Nanobody substitutions at the surface of TsaE

The surface covered by this nanobody ran from an exposed loop into a beta strand and across to a neighbouring helical patch, mixing hydrophobic side chains with glutamates. It belonged to TsaE, a tRNA threonylcarbamoyladenosine biosynthesis protein from Gemmatimonadota. All structures, and the effect of every sequence change, were computed rather than measured.

Target sequence: MTEGELRDWGRRFGRSAHAPLLVTIAGELGAGKTTLVQALCAGYGVTEEVTSPTFALVHEYQAPRSPVHHLDLYRLERPDQLDEIGWDELVSARAVVLVEWPERAGDRLPAGHVTLSLQHLPDDPGRRLLYAGWHP

Starting nanobody: QVQLVESGGGLVQPGRSLRLSCAASGYSIRGYILAWYRQAPGKQRELVASISTGGSANYADSVKGRFTISRDNGKNTVYLQMNSLKPEDTAVYYCNVRFSRYWGQGTQVTVSS

Predicted complex (target, then binder):
Amino acid sequence: MTEGELRDWGRRFGRSAHAPLLVTIAGELGAGKTTLVQALCAGYGVTEEVTSPTFALVHEYQAPRSPVHHLDLYRLERPDQLDEIGWDELVSARAVVLVEWPERAGDRLPAGHVTLSLQHLPDDPGRRLLYAGWHP
Amino acid sequence: QVQLVESGGGLVQPGRSLRLSCAASGYSIRGYILAWYRQAPGKQRELVASISTGGSANYADSVKGRFTISRDNGKNTVYLQMNSLKPEDTAVYYCNVRFSRYWGQGTQVTVSS
């Protein structure tokens, strides 16, 4: 999957998405997570600039069907720190919730979410593997 | 460094009004949900009002119709207009960036006859 194909996939996914929805986005630095989030937000109807959030701050974007909440757990040290930011309320909001670095949440991710994972191809640096699944 | 500073609290009689301000520094409040909470002695802190990035407001049932939250992104400030104050509104009022660890120090509001 090229960068262009990733953007197209992301836009199509965003166009069909409905709140409430929790989406986790995993992958290494430089794997294309920001590109995928931007495409998903564009497909969902976000028109403002989409950038990675500052640690411990949740960006809110406006869209016609619901808000989008976007957070990045890269610098989260322990899952229990999620209580300090009101994690339980956030992940149950009537919104599309996008979580980068979801592994930092441990078992605090609620049941019933979409899992997206990006992986570099070792022999093709211009391509990515996108794994998409449902976590019951 | 991120700071939130509340002001505008005081002692007032029932039925009167106060306007609280929360000045943010160290970052822009644009793009974040802002909220006012309050805590009376011996009680848990409760959400009073919140305001989205698009300006949509939500209120606790106990303050609907009396309190108005607003934001001025140009002044990096959020406000709480409190009308028709009642003794049960007595509390320390806190400003908060929602879904964050950033809280103000609080401002005391006392409503007493």

Numbering is sequential along each chain, with no antibody scheme. Initially, the nanobody's CDR1 lay along target residues Leu57 to Glu60, CDR2 met Glu60 and Gln62, and CDR3 reached Leu57, Val58, Glu89 and Leu90. Each candidate was built from the incumbent, the best design so far, and compared with it.

1. F99H, in CDR3, lowered predicted affinity. The binder's Phe99 had rested against the target's Val58, Glu89 and Leu90, whereas the histidine variant could not be placed reliably. A smaller, more polar ring probably suited this largely hydrophobic patch less well.

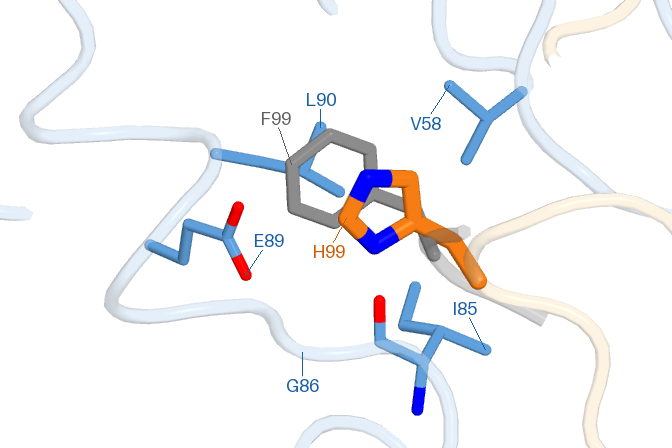
F99H near target Val58, Glu89 and Leu90, with the old side chain gray, the new one orange and target residues blue. The close-ups each come from a single predicted structure, whose polar contacts are dashed; the description keeps to bonds found in a majority of the models.

2. Y102F left the ranking about the same. This CDR3 ring kept its contact with the target's Leu57 and added Ala56, suggesting that the hydroxyl mattered little. The incumbent kept its tyrosine.

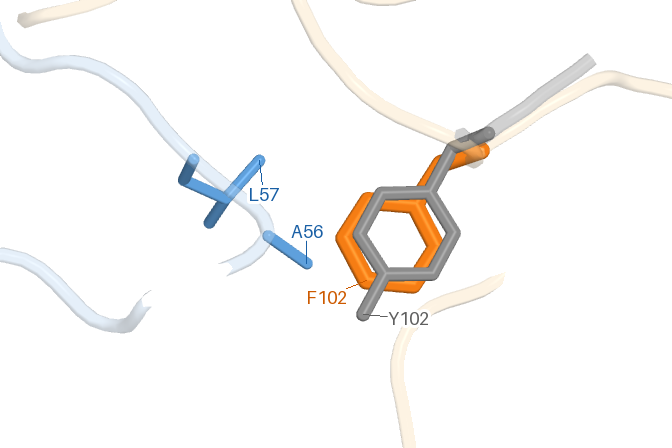
Y102F beside target Ala56 and Leu57.

3. With R98K, the modelled interaction got stronger. Arginine and lysine at this CDR3 position both formed a salt bridge with the target's Glu89, so the contacts did not explain the gain. Lys98 was carried forward.

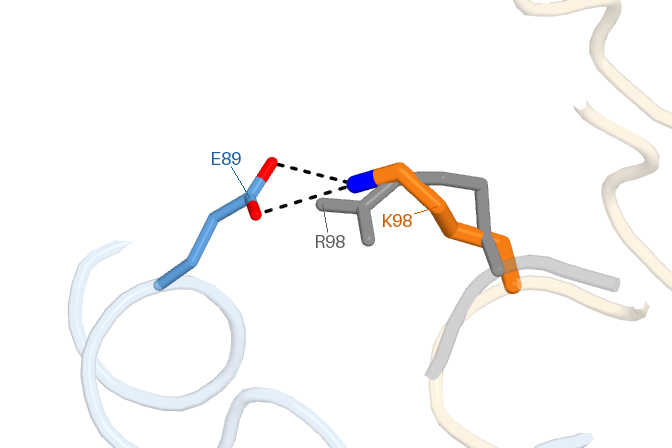
R98K beside target Glu89.

4. Y32M, in CDR1, was predicted to boost binding and joined the incumbent. Tyrosine had touched the target's Val58 and His59, hydrogen bonding to the latter; methionine lay against Leu57 instead. The binder's Tyr102 also lost contact with target Phe55. A flexible nonpolar chain may have fitted here well enough to outweigh those losses.

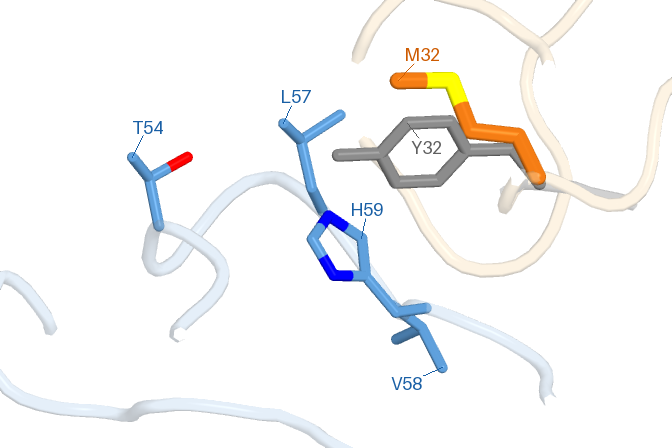
Y32M with target Leu57, Val58 and His59.

5. The CDR3 combination V97F/S100I/R101W ranked far lower. Previously, Val97 had grazed the target's Leu57, Ser100 had brushed Ala56, Glu84 and Ile85, and Arg101 had leaned on Phe55. With three bulkier side chains, no dependable binding position emerged. Crowding was plausible, but this candidate could not single out a cause.

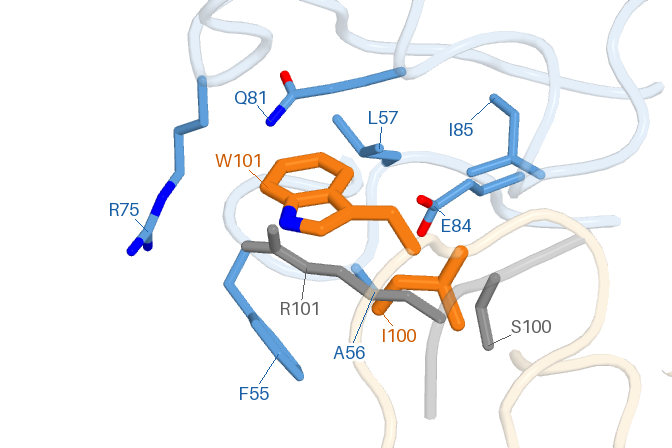
S100I and R101W near target Phe55, Ala56, Glu84 and Ile85.

6. Predicted affinity fell sharply with S52T, in CDR2. Serine and threonine both made only glancing contact with the target's Glu60 and Gln62, leaving the drop unexplained. The extra methyl group might have disturbed the loop.

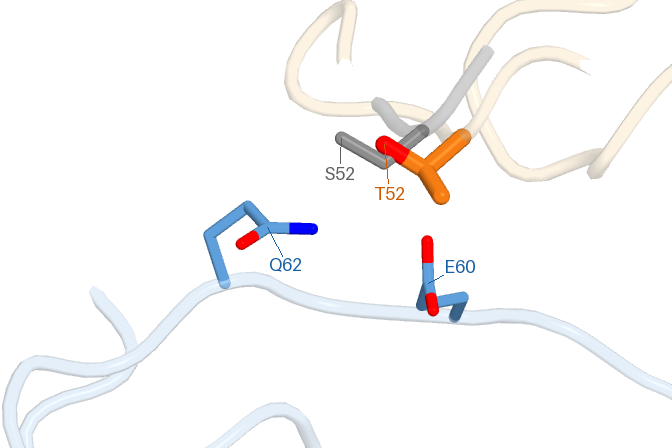
S52T near target Glu60 and Gln62.

7. S100M made the modelled interaction much weaker. The CDR3 serine had only skimmed the target's Ala56, Glu84 and Ile85, yet replacing it left the nanobody's placement uncertain. Those light contacts may have bordered a space too tight for methionine.

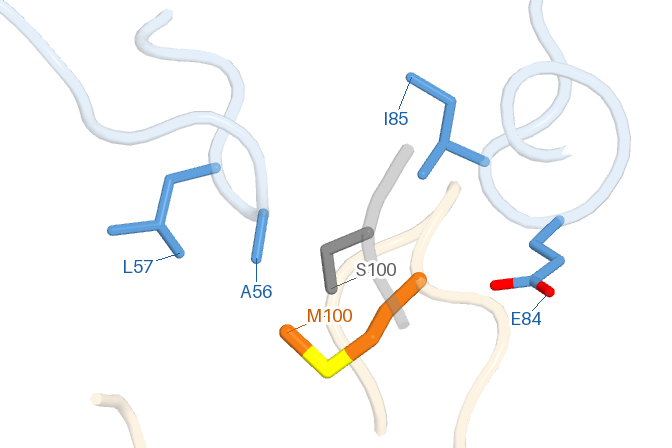
S100M laid onto the earlier design's pose, near target Ala56, Leu57, Glu84 and Ile85.

8. Y27W was predicted to diminish binding. In CDR1, Tyr27 had sat against the target's Leu57, while tryptophan found no consistent partner. The larger ring system apparently could not settle in the same place.

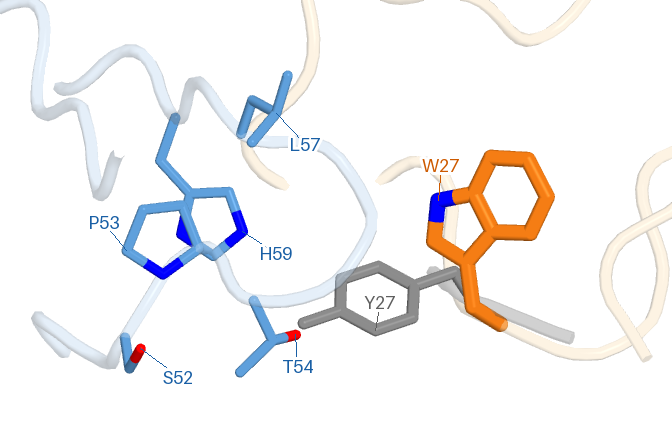
Y27W near target Thr54, Leu57 and His59.

9. G31R ranked higher and became the incumbent. This CDR1 position kept its backbone hydrogen bond to the backbone of target Glu60. The new side chain added packing against Glu48, His59 and Tyr61, plus a salt bridge to Glu48. Arginine's length and charge seemed to exploit surface that glycine could not reach.

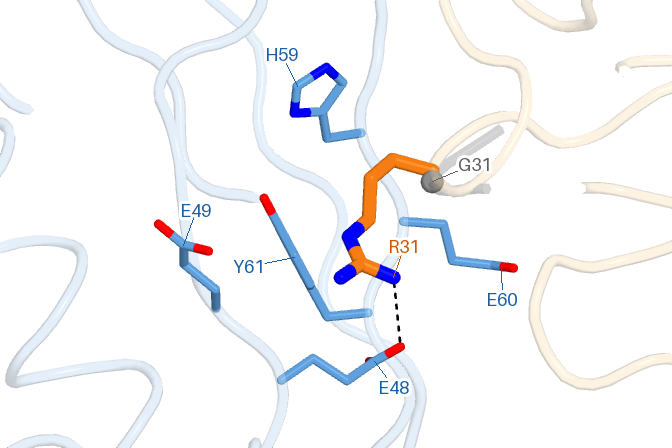
G31R with target Glu48, His59, Glu60 and Tyr61.

10. K98H cut predicted affinity steeply. The CDR3 lysine's salt bridge with target Glu89 gave way to a faint contact. Histidine is shorter and mostly uncharged at neutral pH, so it probably lacked the reach and charge that lysine and arginine both supplied.

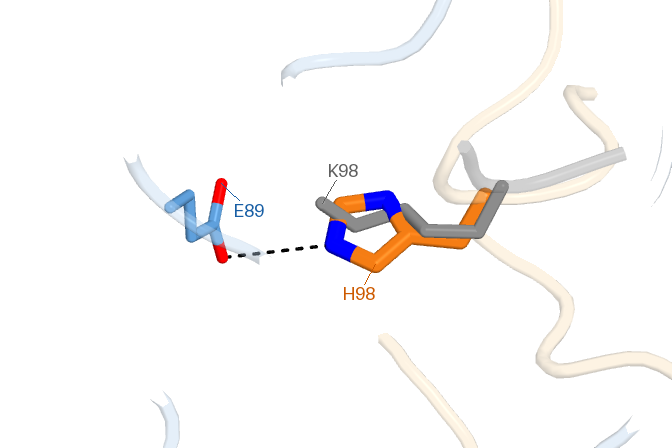
K98H beside target Glu89.

11. With S52L, the modelled interaction was far weaker. Leucine pressed against the target's Glu60, which the CDR2 serine had hardly touched, and the binder's Tyr27 lost contact with target Thr54. Taken with the threonine result, this suggested little tolerance for added bulk.

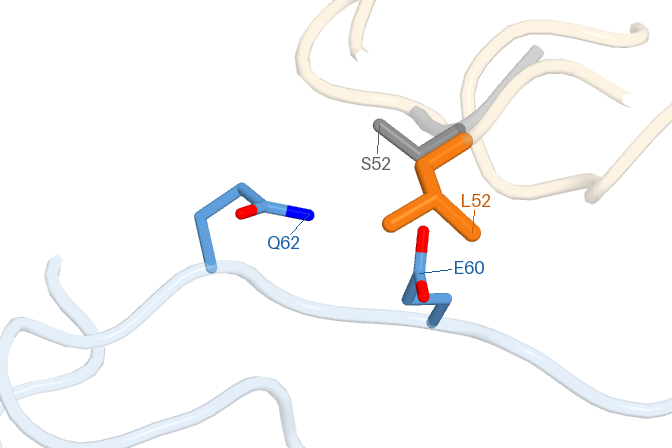
S52L near target Glu60 and Gln62.

12. M32L/G54N/A57T raised predicted affinity, and all three were carried forward. In CDR1, Leu32 only brushed the target's Leu57, Val58 and His59, where methionine had packed against Leu57. In CDR2, Asn54 turned a marginal contact with target Gln62 into packing and a hydrogen bond, while Thr57, like the alanine before it, had no lasting target contact. The binder's Tyr102 regained target Phe55, and Tyr27 lost target Thr54. The new hydrogen bond was a plausible contributor, but no substitution was tested alone.

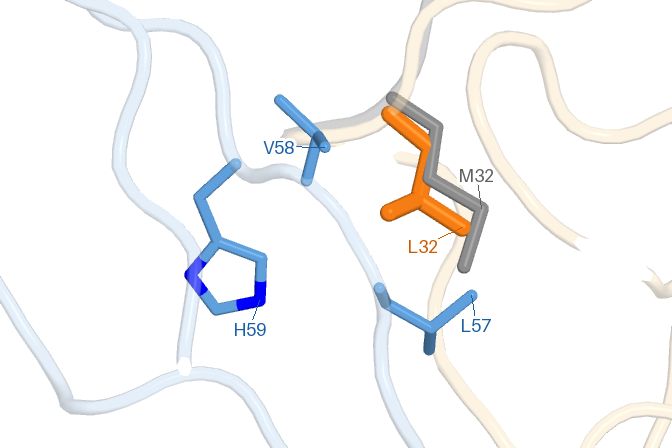
M32L with target Leu57, Val58 and His59.

13. The reversion R31G ranked lower. The backbone bond to target Glu60 survived, but the CDR1 arginine's packing against His59 and Tyr61 vanished. Its Glu48 salt bridge was already absent from the incumbent, so the packing itself appeared to be valuable.

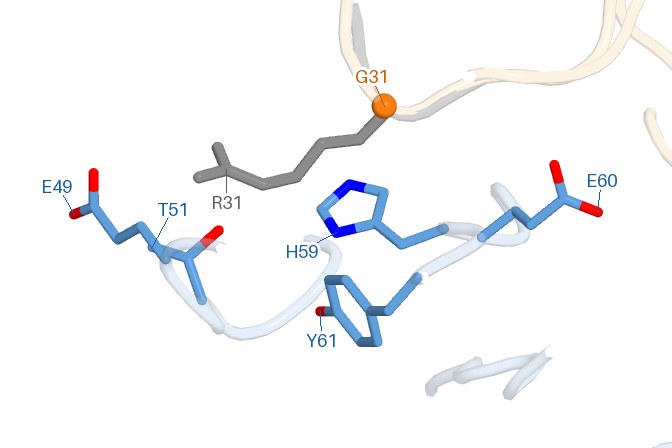
R31G with target His59, Glu60 and Tyr61.

14. Predicted affinity was lower with Y27L. By now, this CDR1 tyrosine touched the target's Phe55, Leu57 and His59 and hydrogen bonded to His59. Leucine kept only Leu57, which the binder's framework residue Val2 no longer touched. As tryptophan had also fared worse, tyrosine's particular shape and hydroxyl seemed to matter.

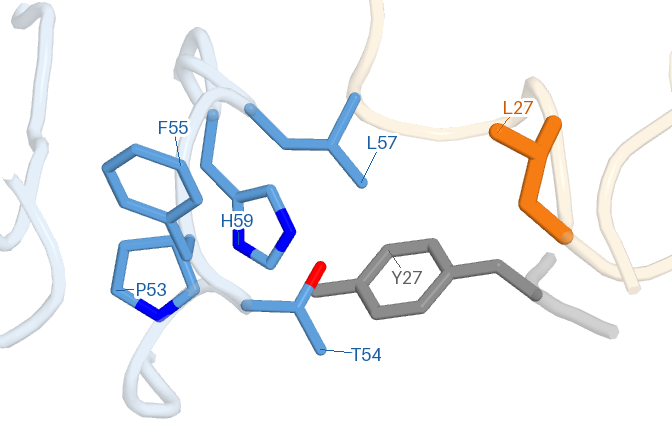
Y27L with target Phe55, Leu57 and His59.

15. S100M, applied to the newer incumbent, was predicted to diminish binding greatly. Methionine packed against the target's Leu57, which serine had only grazed, but its CDR3 neighbour Tyr102 lost both Phe55 and Leu57. The added contact apparently came at the expense of existing ones.

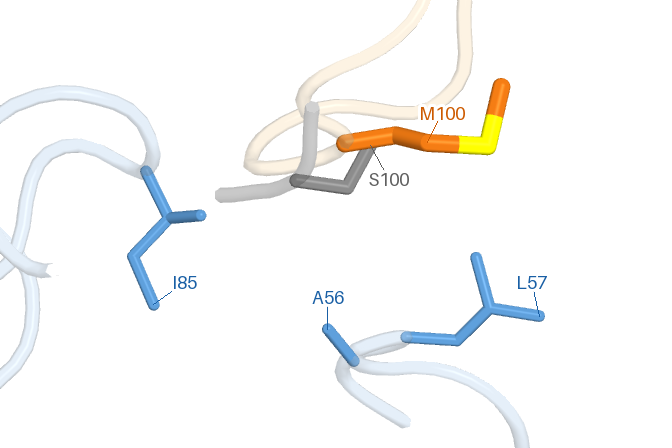
S100M near target Ala56, Leu57 and Ile85.

16. I33N ranked much lower. The CDR1 isoleucine had packed against the target's Glu60, and asparagine formed a hydrogen bond to it instead. Glutamate has a nonpolar stem as well as a charged tip, and covering that stem may have been worth more than the bond.

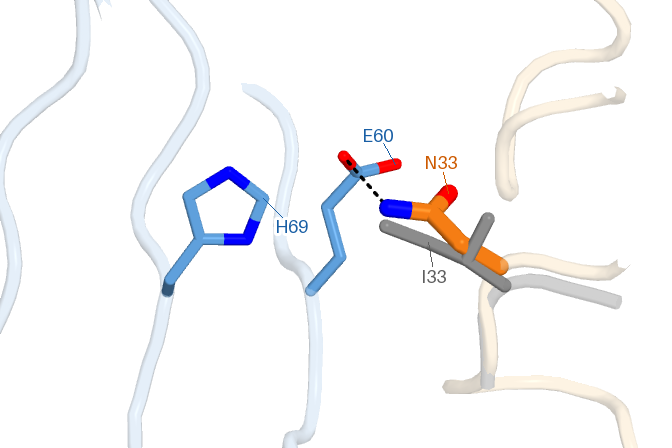
I33N with target Glu60 and His69.

17. S100I weakened the modelled interaction severely. Isoleucine made firmer contact with the target's Ala56 than the CDR3 serine had, but the binder's Val2, Tyr27 and Tyr102 all lost target Leu57. As with methionine, a larger side chain here seemed to dislodge other parts of the interface.

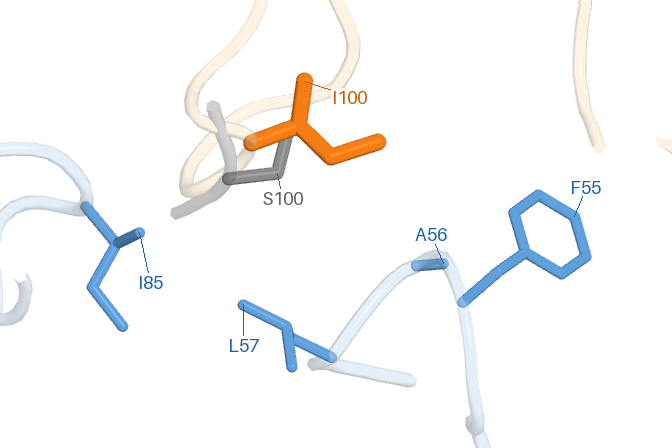
S100I near target Phe55, Ala56, Leu57 and Ile85.

The best design overall was candidate 12, carrying G31R/Y32L/G54N/A57T/R98K relative to the start. It ranked far higher than the starting nanobody, and its interface was predicted with confidence.

Final nanobody: QVQLVESGGGLVQPGRSLRLSCAASGYSIRRLILAWYRQAPGKQRELVASISTNGSTNYADSVKGRFTISRDNGKNTVYLQMNSLKPEDTAVYYCNVKFSRYWGQGTQVTVSS

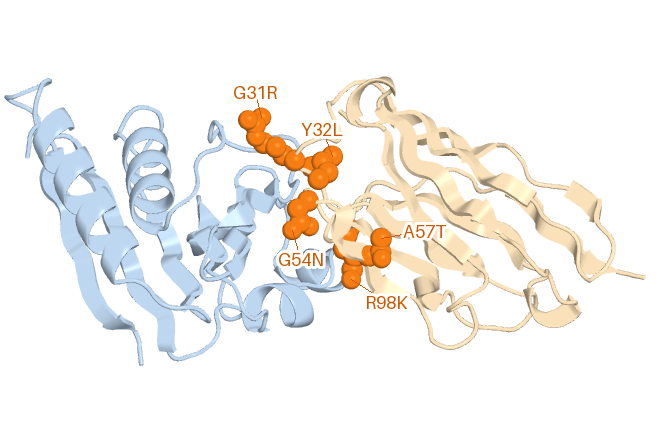
The final complex, with the target pale blue, the binder pale orange and side chains that differ from the start shown as orange spheres.

Along the target's strand, the predictions favored a binder with Arg31 lying against His59 and Tyr61, its backbone bonded to Glu60, and hydrophobic Ile33 covering that glutamate. The binder's Thr53 hydrogen bonded to Glu60 and Gln62, and Asn54 to Gln62, although neither was tested alone. Binder position 32 did better with methionine than tyrosine, and accepted leucine in combination.

At the target's Phe55 and Leu57, the models favored aromatic cover from the binder: tyrosine at 27, and tyrosine or phenylalanine at 102. On the helical side, they favored Phe99 against target Val58 and Leu90, and a long positive side chain at binder position 98, preferably lysine, for Glu89. The binder's Arg101 added a salt bridge to target Glu84.

The changes to avoid, by these predictions, were enlarging the binder's Ser52 or Ser100, making Ile33 or Phe99 polar, putting histidine at 98, and replacing Tyr27 with tryptophan or leucine. The two serines scarcely touched the target, yet every larger residue tried in their place carried a heavy predicted cost.